Substitutions in a minibinder against a bacterial acyltransferase

Target, a bacterial acyltransferase: MKKIILIIIKSINKILYSNYDVENSVHSQIVILKHGFFQKILGFNRHVPWPVHYSSTVAPCAKIDPGTRTPGLGKNCHIDARNGIVFGKNVWIGPGVKIISMNHNLNNYHNYIKANPIEIGDNCWLGADSIILSEVKLAEHTIVAAGAIVTKSFPEGNIVIGGNPAKIIKELPLYKNQND

Starting binder: GRSDRNMAEARAMMVRFMEAGERKREQRQQRRNADGDHGDDDDDEDDEIEDLIDLLKGMLVVLRLLLQ

Folding the sequences together gives this model.
Amino acid sequence: MKKIILIIIKSINKILYSNYDVENSVHSQIVILKHGFFQKILGFNRHVPWPVHYSSTVAPCAKIDPGTRTPGLGKNCHIDARNGIVFGKNVWIGPGVKIISMNHNLNNYHNYIKANPIEIGDNCWLGADSIILSEVKLAEHTIVAAGAIVTKSFPEGNIVIGGNPAKIIKELPLYKNQND
Amino acid sequence: GRSDRNMAEARAMMVRFMEAGERKREQRQQRRNADGDHGDDDDDEDDEIEDLIDLLKGMLVVLRLLLQ
């Protein structure tokens, strides 16, 4: 009975998300169905190919490489990818995170500044309500403490950064994968 | 028009179902913290079934509203 219900839900999810790998998702089929109903039936974030929370904004999704997870599934995220955002593998994003790739000309706000994309490396964890600004590159296994304002790149890897502006507050050992 | 009002009501109602479900999960976690048990897989399976039933109930209510 339980297996049959999950097979049915998976089939529905494949219809709801034609451009997302429902079969190999890191999320349960029930989670995918829940967000798929909001996105595809109720029209919240309809054009985003992967599951996102109804309260989050994720645009333009064409300029996002989501990596292996689903950016914007946390509540109240704001992901502005107008200059591109690249997520690596196993990136975790807390609720309320803002990732803002766009800047405006300081002397004419109607002019947008072309900038390099934001890059978030493998196994990064963006803590709740943190803010990542344009052109920031975070190396692998960088933990951004809750509420941090990240104004510059951190190439070190295996660190915790925090504060406003964010600074290194701790070094970490290497990330340990569970399924090596 | 009428279909726009129904969609607006459906969206609001589904948001309320989601918020109620979140409160339910928070209460389950608080009980587990008081018992000193974190992340028990058996509790996760029962929680998944309860969450699915609640989701289906909410979806049915919302779909009935959209069909009015």
């Amino acid at each position: 009975m339980k297996k049959i219900i999950l097979i049915i839900i998976k089939s529905i999810n494949k219809i709801l998300y034609s451009n997302y790998d429902v079969e190999n998702s890191v999320h349960s089929q029930i989670v995918i169905l829940k967000h798929g109903f909001f996105q595809k039936i109720l029209g919240f974030n309809r054009h985003v190919p992967w599951p996102v929370h109804y309260s989050s904004t994720v645009a333009p999704c064409a300029k996002i490489d989501p990596g292996t997870r689903t950016p914007g599934l946390g509540k109240n995220c704001h992901i502005d990818a107008r200059n591109g955002i690249v997520f690596g593998k196993n990136v975790w994003i807390g609720p309320g995170v803002k990732i803002i790739s766009m800047n405006h000309n300081l002397n004419n706000y109607h002019n947008y500044i072309k900038a390099n994309p934001i890059e978030i490396g493998d196994n990064c964890w963006l803590g709740a309500d943190s803010i990542i600004l344009s052109e920031v590159k975070l190396a692998e296994h960088t933990i951004v403490a809750a509420g941090a304002i990240v104004t510059k790149s951190f190439p070190e890897g295996n660190i915790v950064i925090g504060g406003n502006p964010a600074k290194i507050i701790k070094e970490l050992p290497l990330y340990k994968n569970q399924n090596d | 028009g009428r279909s726009d009002r129904n969609m607006a009501e459906a969206r609001a109602m589904m948001v309320r179902f989601m918020e109620a479900g979140e409160r339910k999960r928070e209460q389950r976690q608080q009980r587990r913290n008081a018992d000193g048990d974190h992340g028990d897989d058996d509790d996760d399976e029962d929680d998944e079934i309860e969450d699915l039933i609640d989701l289906l109930k909410g979806m049915l209510v919302v779909l009935r509203l959209l069909l009015q």

All structures and binding effects described here were computed rather than measured, and they may be mistaken.

The first round introduced R11K/E19A/E22A/R25Y into the starting binder, and the predicted consequence was greatly weakened binding. In helix 1, R11 had packed against target L42 and F44 and hydrogen-bonded to the L42 backbone, while E22 had formed a salt bridge with target K75. E19 had grazed target Y54, and R25 had sat near the like-charged target K34. The variant had no reliable bound structure. Lysine may have been a poor stand-in for arginine's flat, hydrogen-bonding guanidinium group, but the four changes could not be separated.

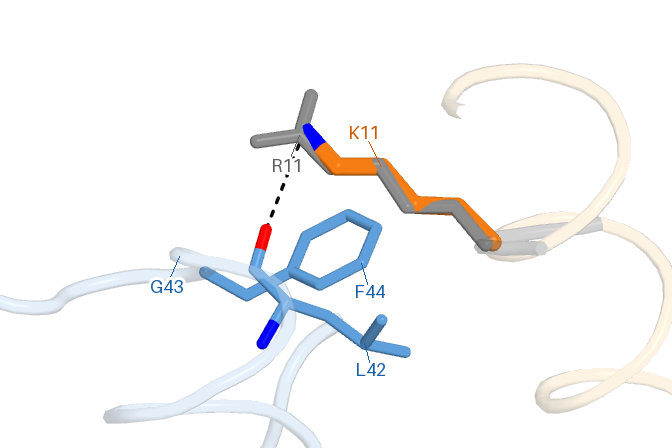
R11K beside target L42, G43 and F44, with the old side chain gray, the new one orange and target residues blue. Each close-up shows one of several predicted models, with close polar atoms joined by dashes; only those that persist from model to model count as bonds in the text.

In the presence of M7E/E45H, modelled binding appeared sharply diminished. Binder M7 had rested against target L42, and E45, in helix 2, had made a salt bridge with target K2. No trustworthy arrangement emerged, perhaps because a greasy contact had become charged while an ion pair lost its acid. The starting design remained the baseline.

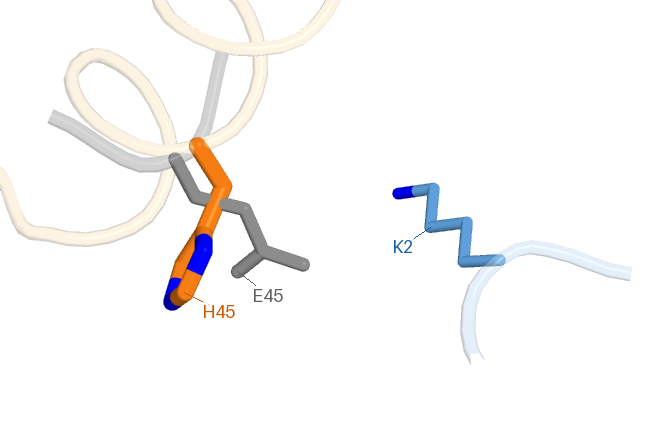
E45H beside target K2.

E22D/G36H improved predicted binding and became the baseline. The shorter D22 gave up the salt bridge to target K75, binder loop position 36 made no lasting contact before or after, and binder E45 stopped packing against target K2. These contacts did not explain the gain, but the K75 bridge was evidently dispensable.

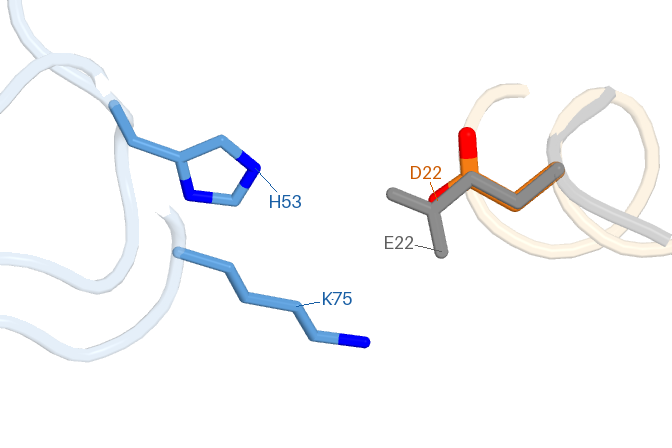
E22D with target H53 and K75.

Against the target, the M18L/L55E/L63D/L66M form was predicted to perform far worse than the baseline and could not be placed with confidence. Binder M18 had contacted target K34, F38 and Y54. In helix 2, L55 had lain against target L33 and K34, L63 had met F37, and L66 had only brushed I41 and L42. Burying carboxylates is costly, so two acids on this largely nonpolar face were a plausible cause.

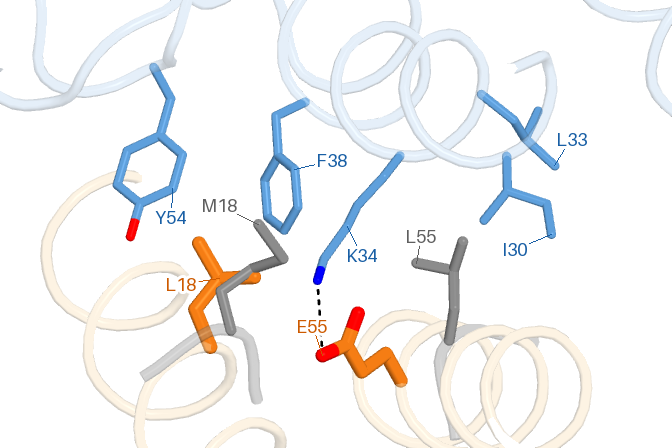
M18L and L55E with target I30, L33, K34, F38 and Y54.

The computed consequence of M14K/M18F/M59E/L66R was much weaker binding, again without a dependable structure. Binder M14 had nestled against target F37, F38 and L42, and M59 against L33 and F37. Charges at these positions probably suited the hydrophobic patch poorly, obscuring any effect of the ring at 18 or the arginine at peripheral position 66.

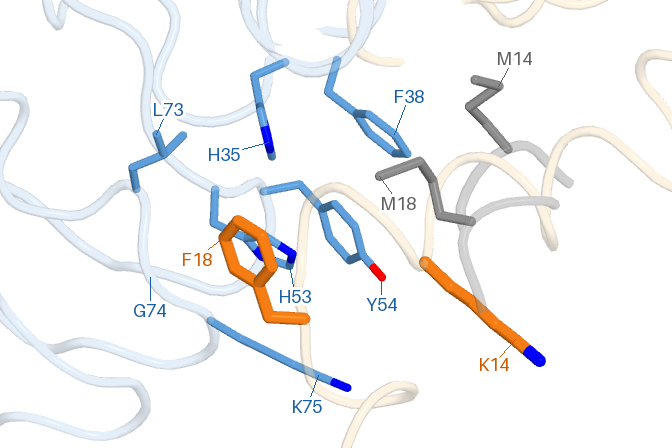
M18F and M14K, laid onto the earlier design's pose, with target residues including H35, F38, H53 and Y54.

With V15Y/L52F/L55M, predicted binding appeared severely diminished. Binder V15 had touched target Y54, L52 had fitted against I9 and I30, and L55 against L33 and K34. The new side chains were still largely hydrophobic, yet no convincing complex formed, suggesting that size and shape also mattered.

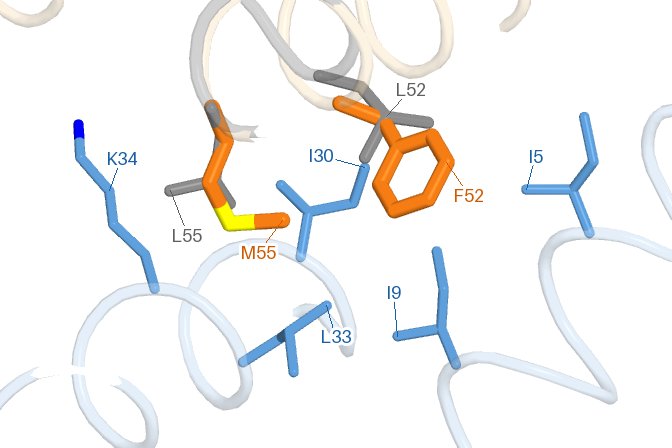
L52F and L55M with target I5, I9, I30, L33 and K34.

M7Q/E45R/L55F greatly weakened modelled binding and left the binder's placement uncertain. It put a polar amide where M7 had met target L42, a positive charge where E45 had skimmed target K2, and a rigid ring where L55 had met target L33 and K34. Poorer packing or charge repulsion could have contributed.

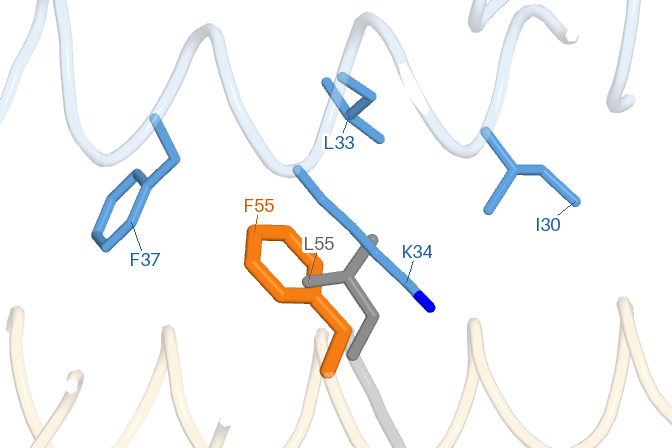
L55F with target I30, L33, K34 and F37.

The M7V/R11Y/E19K form was also predicted to fall far below the baseline, with no credible bound arrangement. Valine offered less reach than binder M7 toward target L42, and tyrosine may have been unable to reproduce R11's hydrogen bond to the L42 backbone. The charge reversal at binder position 19 affected a residue then only marginally in contact with target Y54.

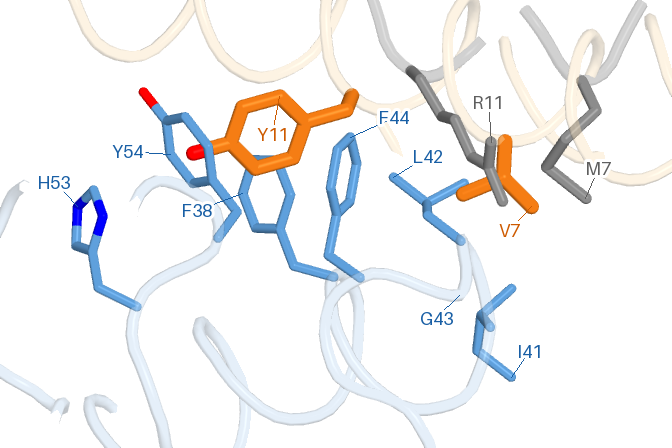
R11Y and M7V, laid onto the earlier design's pose, with target residues including F38, L42, G43 and F44.

For M14F/D44K/V62A, the predicted consequence was greatly strengthened binding, and this variant became the baseline. Binder F14 kept methionine's partners, target F37, F38 and L42, while the smaller A62 still touched target F37. Binder position 44 made no persistent contact as either residue, and E19 gained a hydrogen bond to target Y54. An aromatic ring may have fitted the target's phenylalanines better, with alanine leaving it room, although no substitution was tested alone.

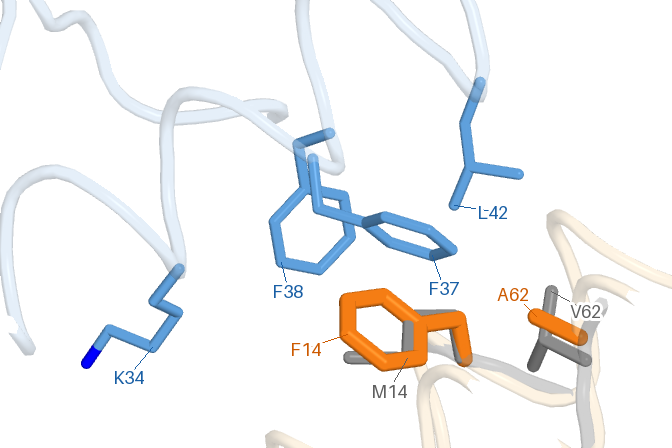
M14F and V62A with target K34, F37, F38 and L42.

In the presence of A12E/N33R/R64K, computed binding appeared essentially unaffected, and the baseline was kept. None of these binder positions engaged the target consistently before or after, which fitted their tolerance of altered charge or length.

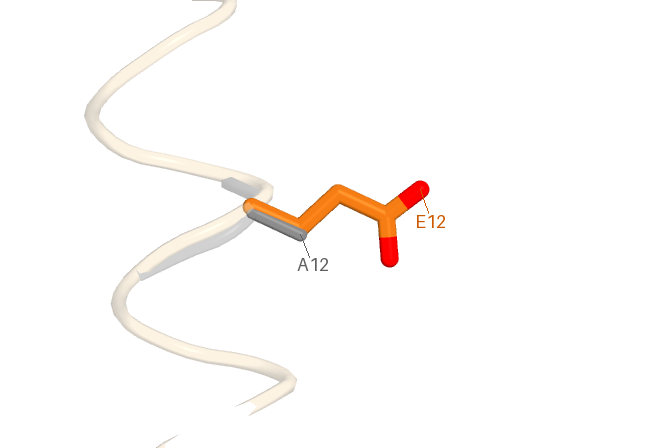
A12E, with no target residue close enough to be drawn.

E48N/L63Q markedly weakened predicted binding. Binder E48 had by then formed a salt bridge with target K2, whereas the neutral N48 merely grazed target I30. L63 had packed against target F37, but Q63 held no stable contact. Helix 2 thus lost both an ion pair and a hydrophobic contact, either of which might explain the decline.

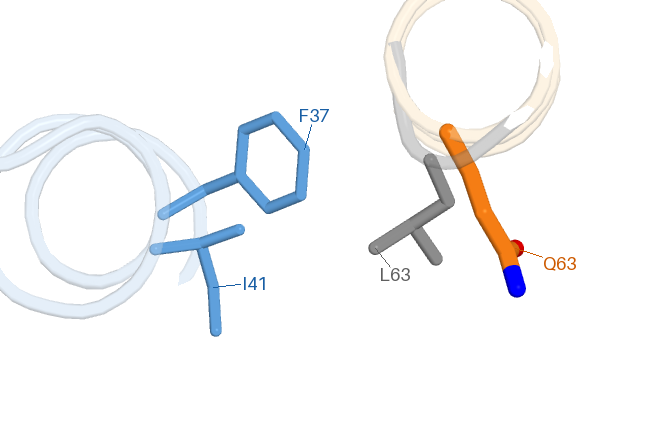
L63Q with target F37 and I41.

Against the target, the F14Y/R25A/E45L/L55M form was predicted to perform much worse than the baseline. Binder Y14 still met target F37, F38 and L42, but brought a hydroxyl into nonpolar surroundings. A25 removed the like-charge encounter with target K34, and L45 packed against target K2 as E45 had, though without a complementary charge. M55 kept target L33 and K34 and also reached I30, which binder L52 no longer touched. Binder V15 gained contact with target F38, while E19 lost its hydrogen bond to Y54. The hydroxyl or this rearrangement may have outweighed the relief of repulsion.

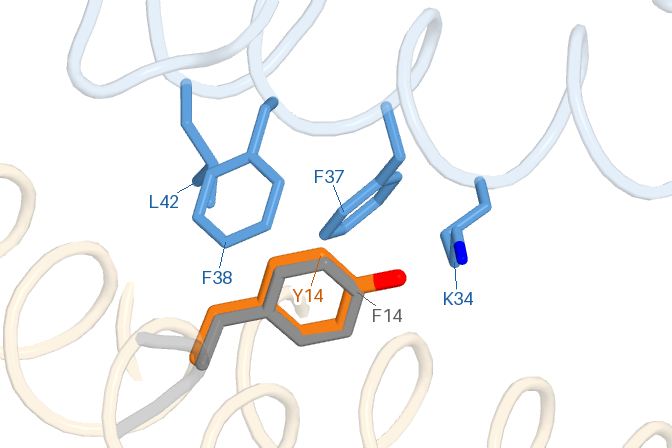
F14Y with target K34, F37, F38 and L42.

The modelled consequence of M13V/R31E/H38Q/L67A was stronger binding, and all four were carried into the new baseline. These binder positions had no sustained contact with the target in either form, so any benefit was presumably indirect, perhaps through the binder's fold or overall charge.

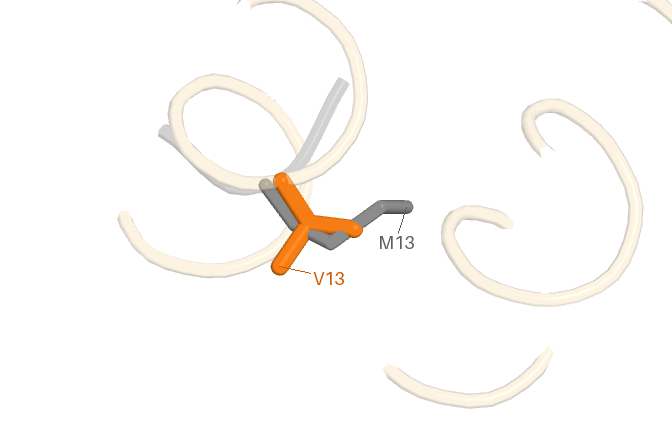
M13V, with no target residue near enough to be drawn.

With R11L/M18Q/M59F/A62Y, predicted binding appeared greatly diminished, and no reliable complex was obtained. Leucine could not supply R11's side-chain hydrogen bond to the target L42 backbone, and glutamine made position 18 polar where methionine had met target K34 and F38. Binder M59 and A62 had both contacted target F37, so two new rings there may have caused crowding.

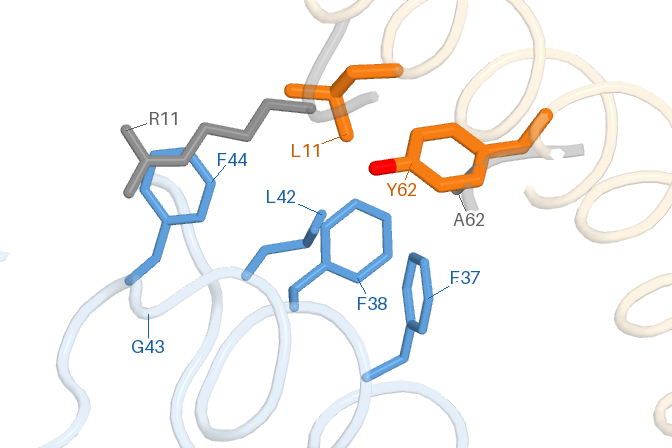
R11L and A62Y with target F37, F38, L42, G43 and F44.

F14I/L52F/L63Y substantially weakened computed binding, leaving the mode of binding unresolved. Branched isoleucine replaced the binder ring that had met target F37, F38 and L42. Larger aromatics replaced L52, then against target M1, I9 and I30, and L63, against target F37. As in the earlier variant containing L52F, a mismatch of shape was plausible but not isolated.

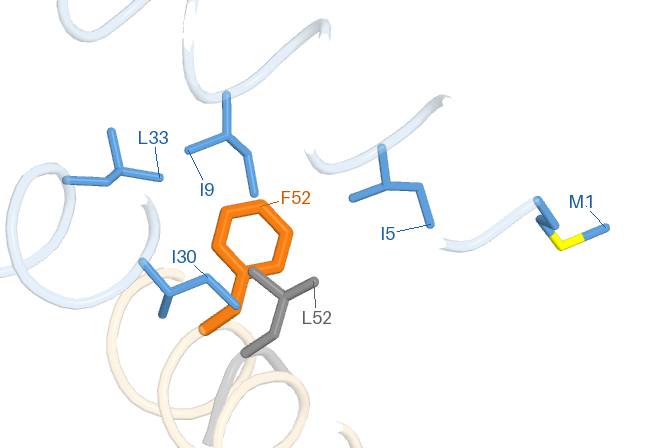
L52F with target M1, I5, I9, I30 and L33.

The best design overall combined E22D/G36H, M14F/D44K/V62A and M13V/R31E/H38Q/L67A. It had a confidently modelled interface and was predicted to bind far better than the starting design.

Final binder: GRSDRNMAEARAVFVRFMEAGDRKREQRQQERNADHDQGDDDDKEDDEIEDLIDLLKGMLVALRLLAQ

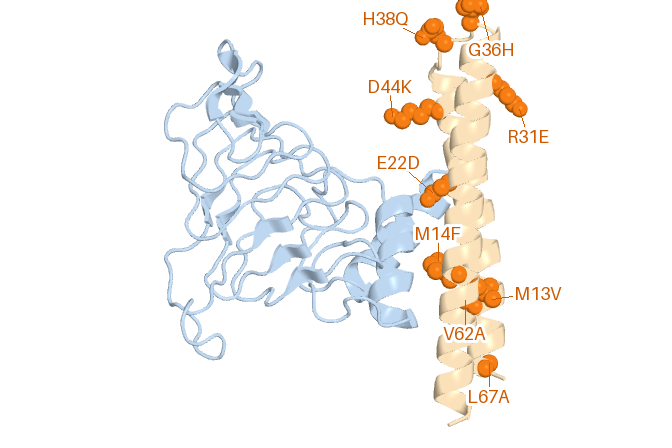
The whole final complex, with the target pale blue, the binder pale orange and side chains that differ from the start as orange spheres.

The predictions favored a closely fitted hydrophobic face against target F37, F38 and L42. On binder helix 1, this meant phenylalanine at 14, methionines at 7 and 18, and valine at 15. On helix 2, it meant leucine at 52 against target M1, I9 and I30, isoleucine at 49 against M1, leucine at 55 against L33 and K34, and M59, a small A62 and L63 around F37.

The favored polar contacts were binder R11 to the target L42 backbone, E19 to target Y54, and E45 to the target M1 backbone, with an acid also retained at 48. The salt bridge to target K75 was not required, and positions away from the interface accepted varied substitutions.

The predictions argued against replacing R11, putting charged or polar groups on the hydrophobic face, and introducing bulky rings at binder positions 15, 18, 52, 55, 59, 62 or 63. Because every round combined substitutions, these preferences were inferences from groups of changes.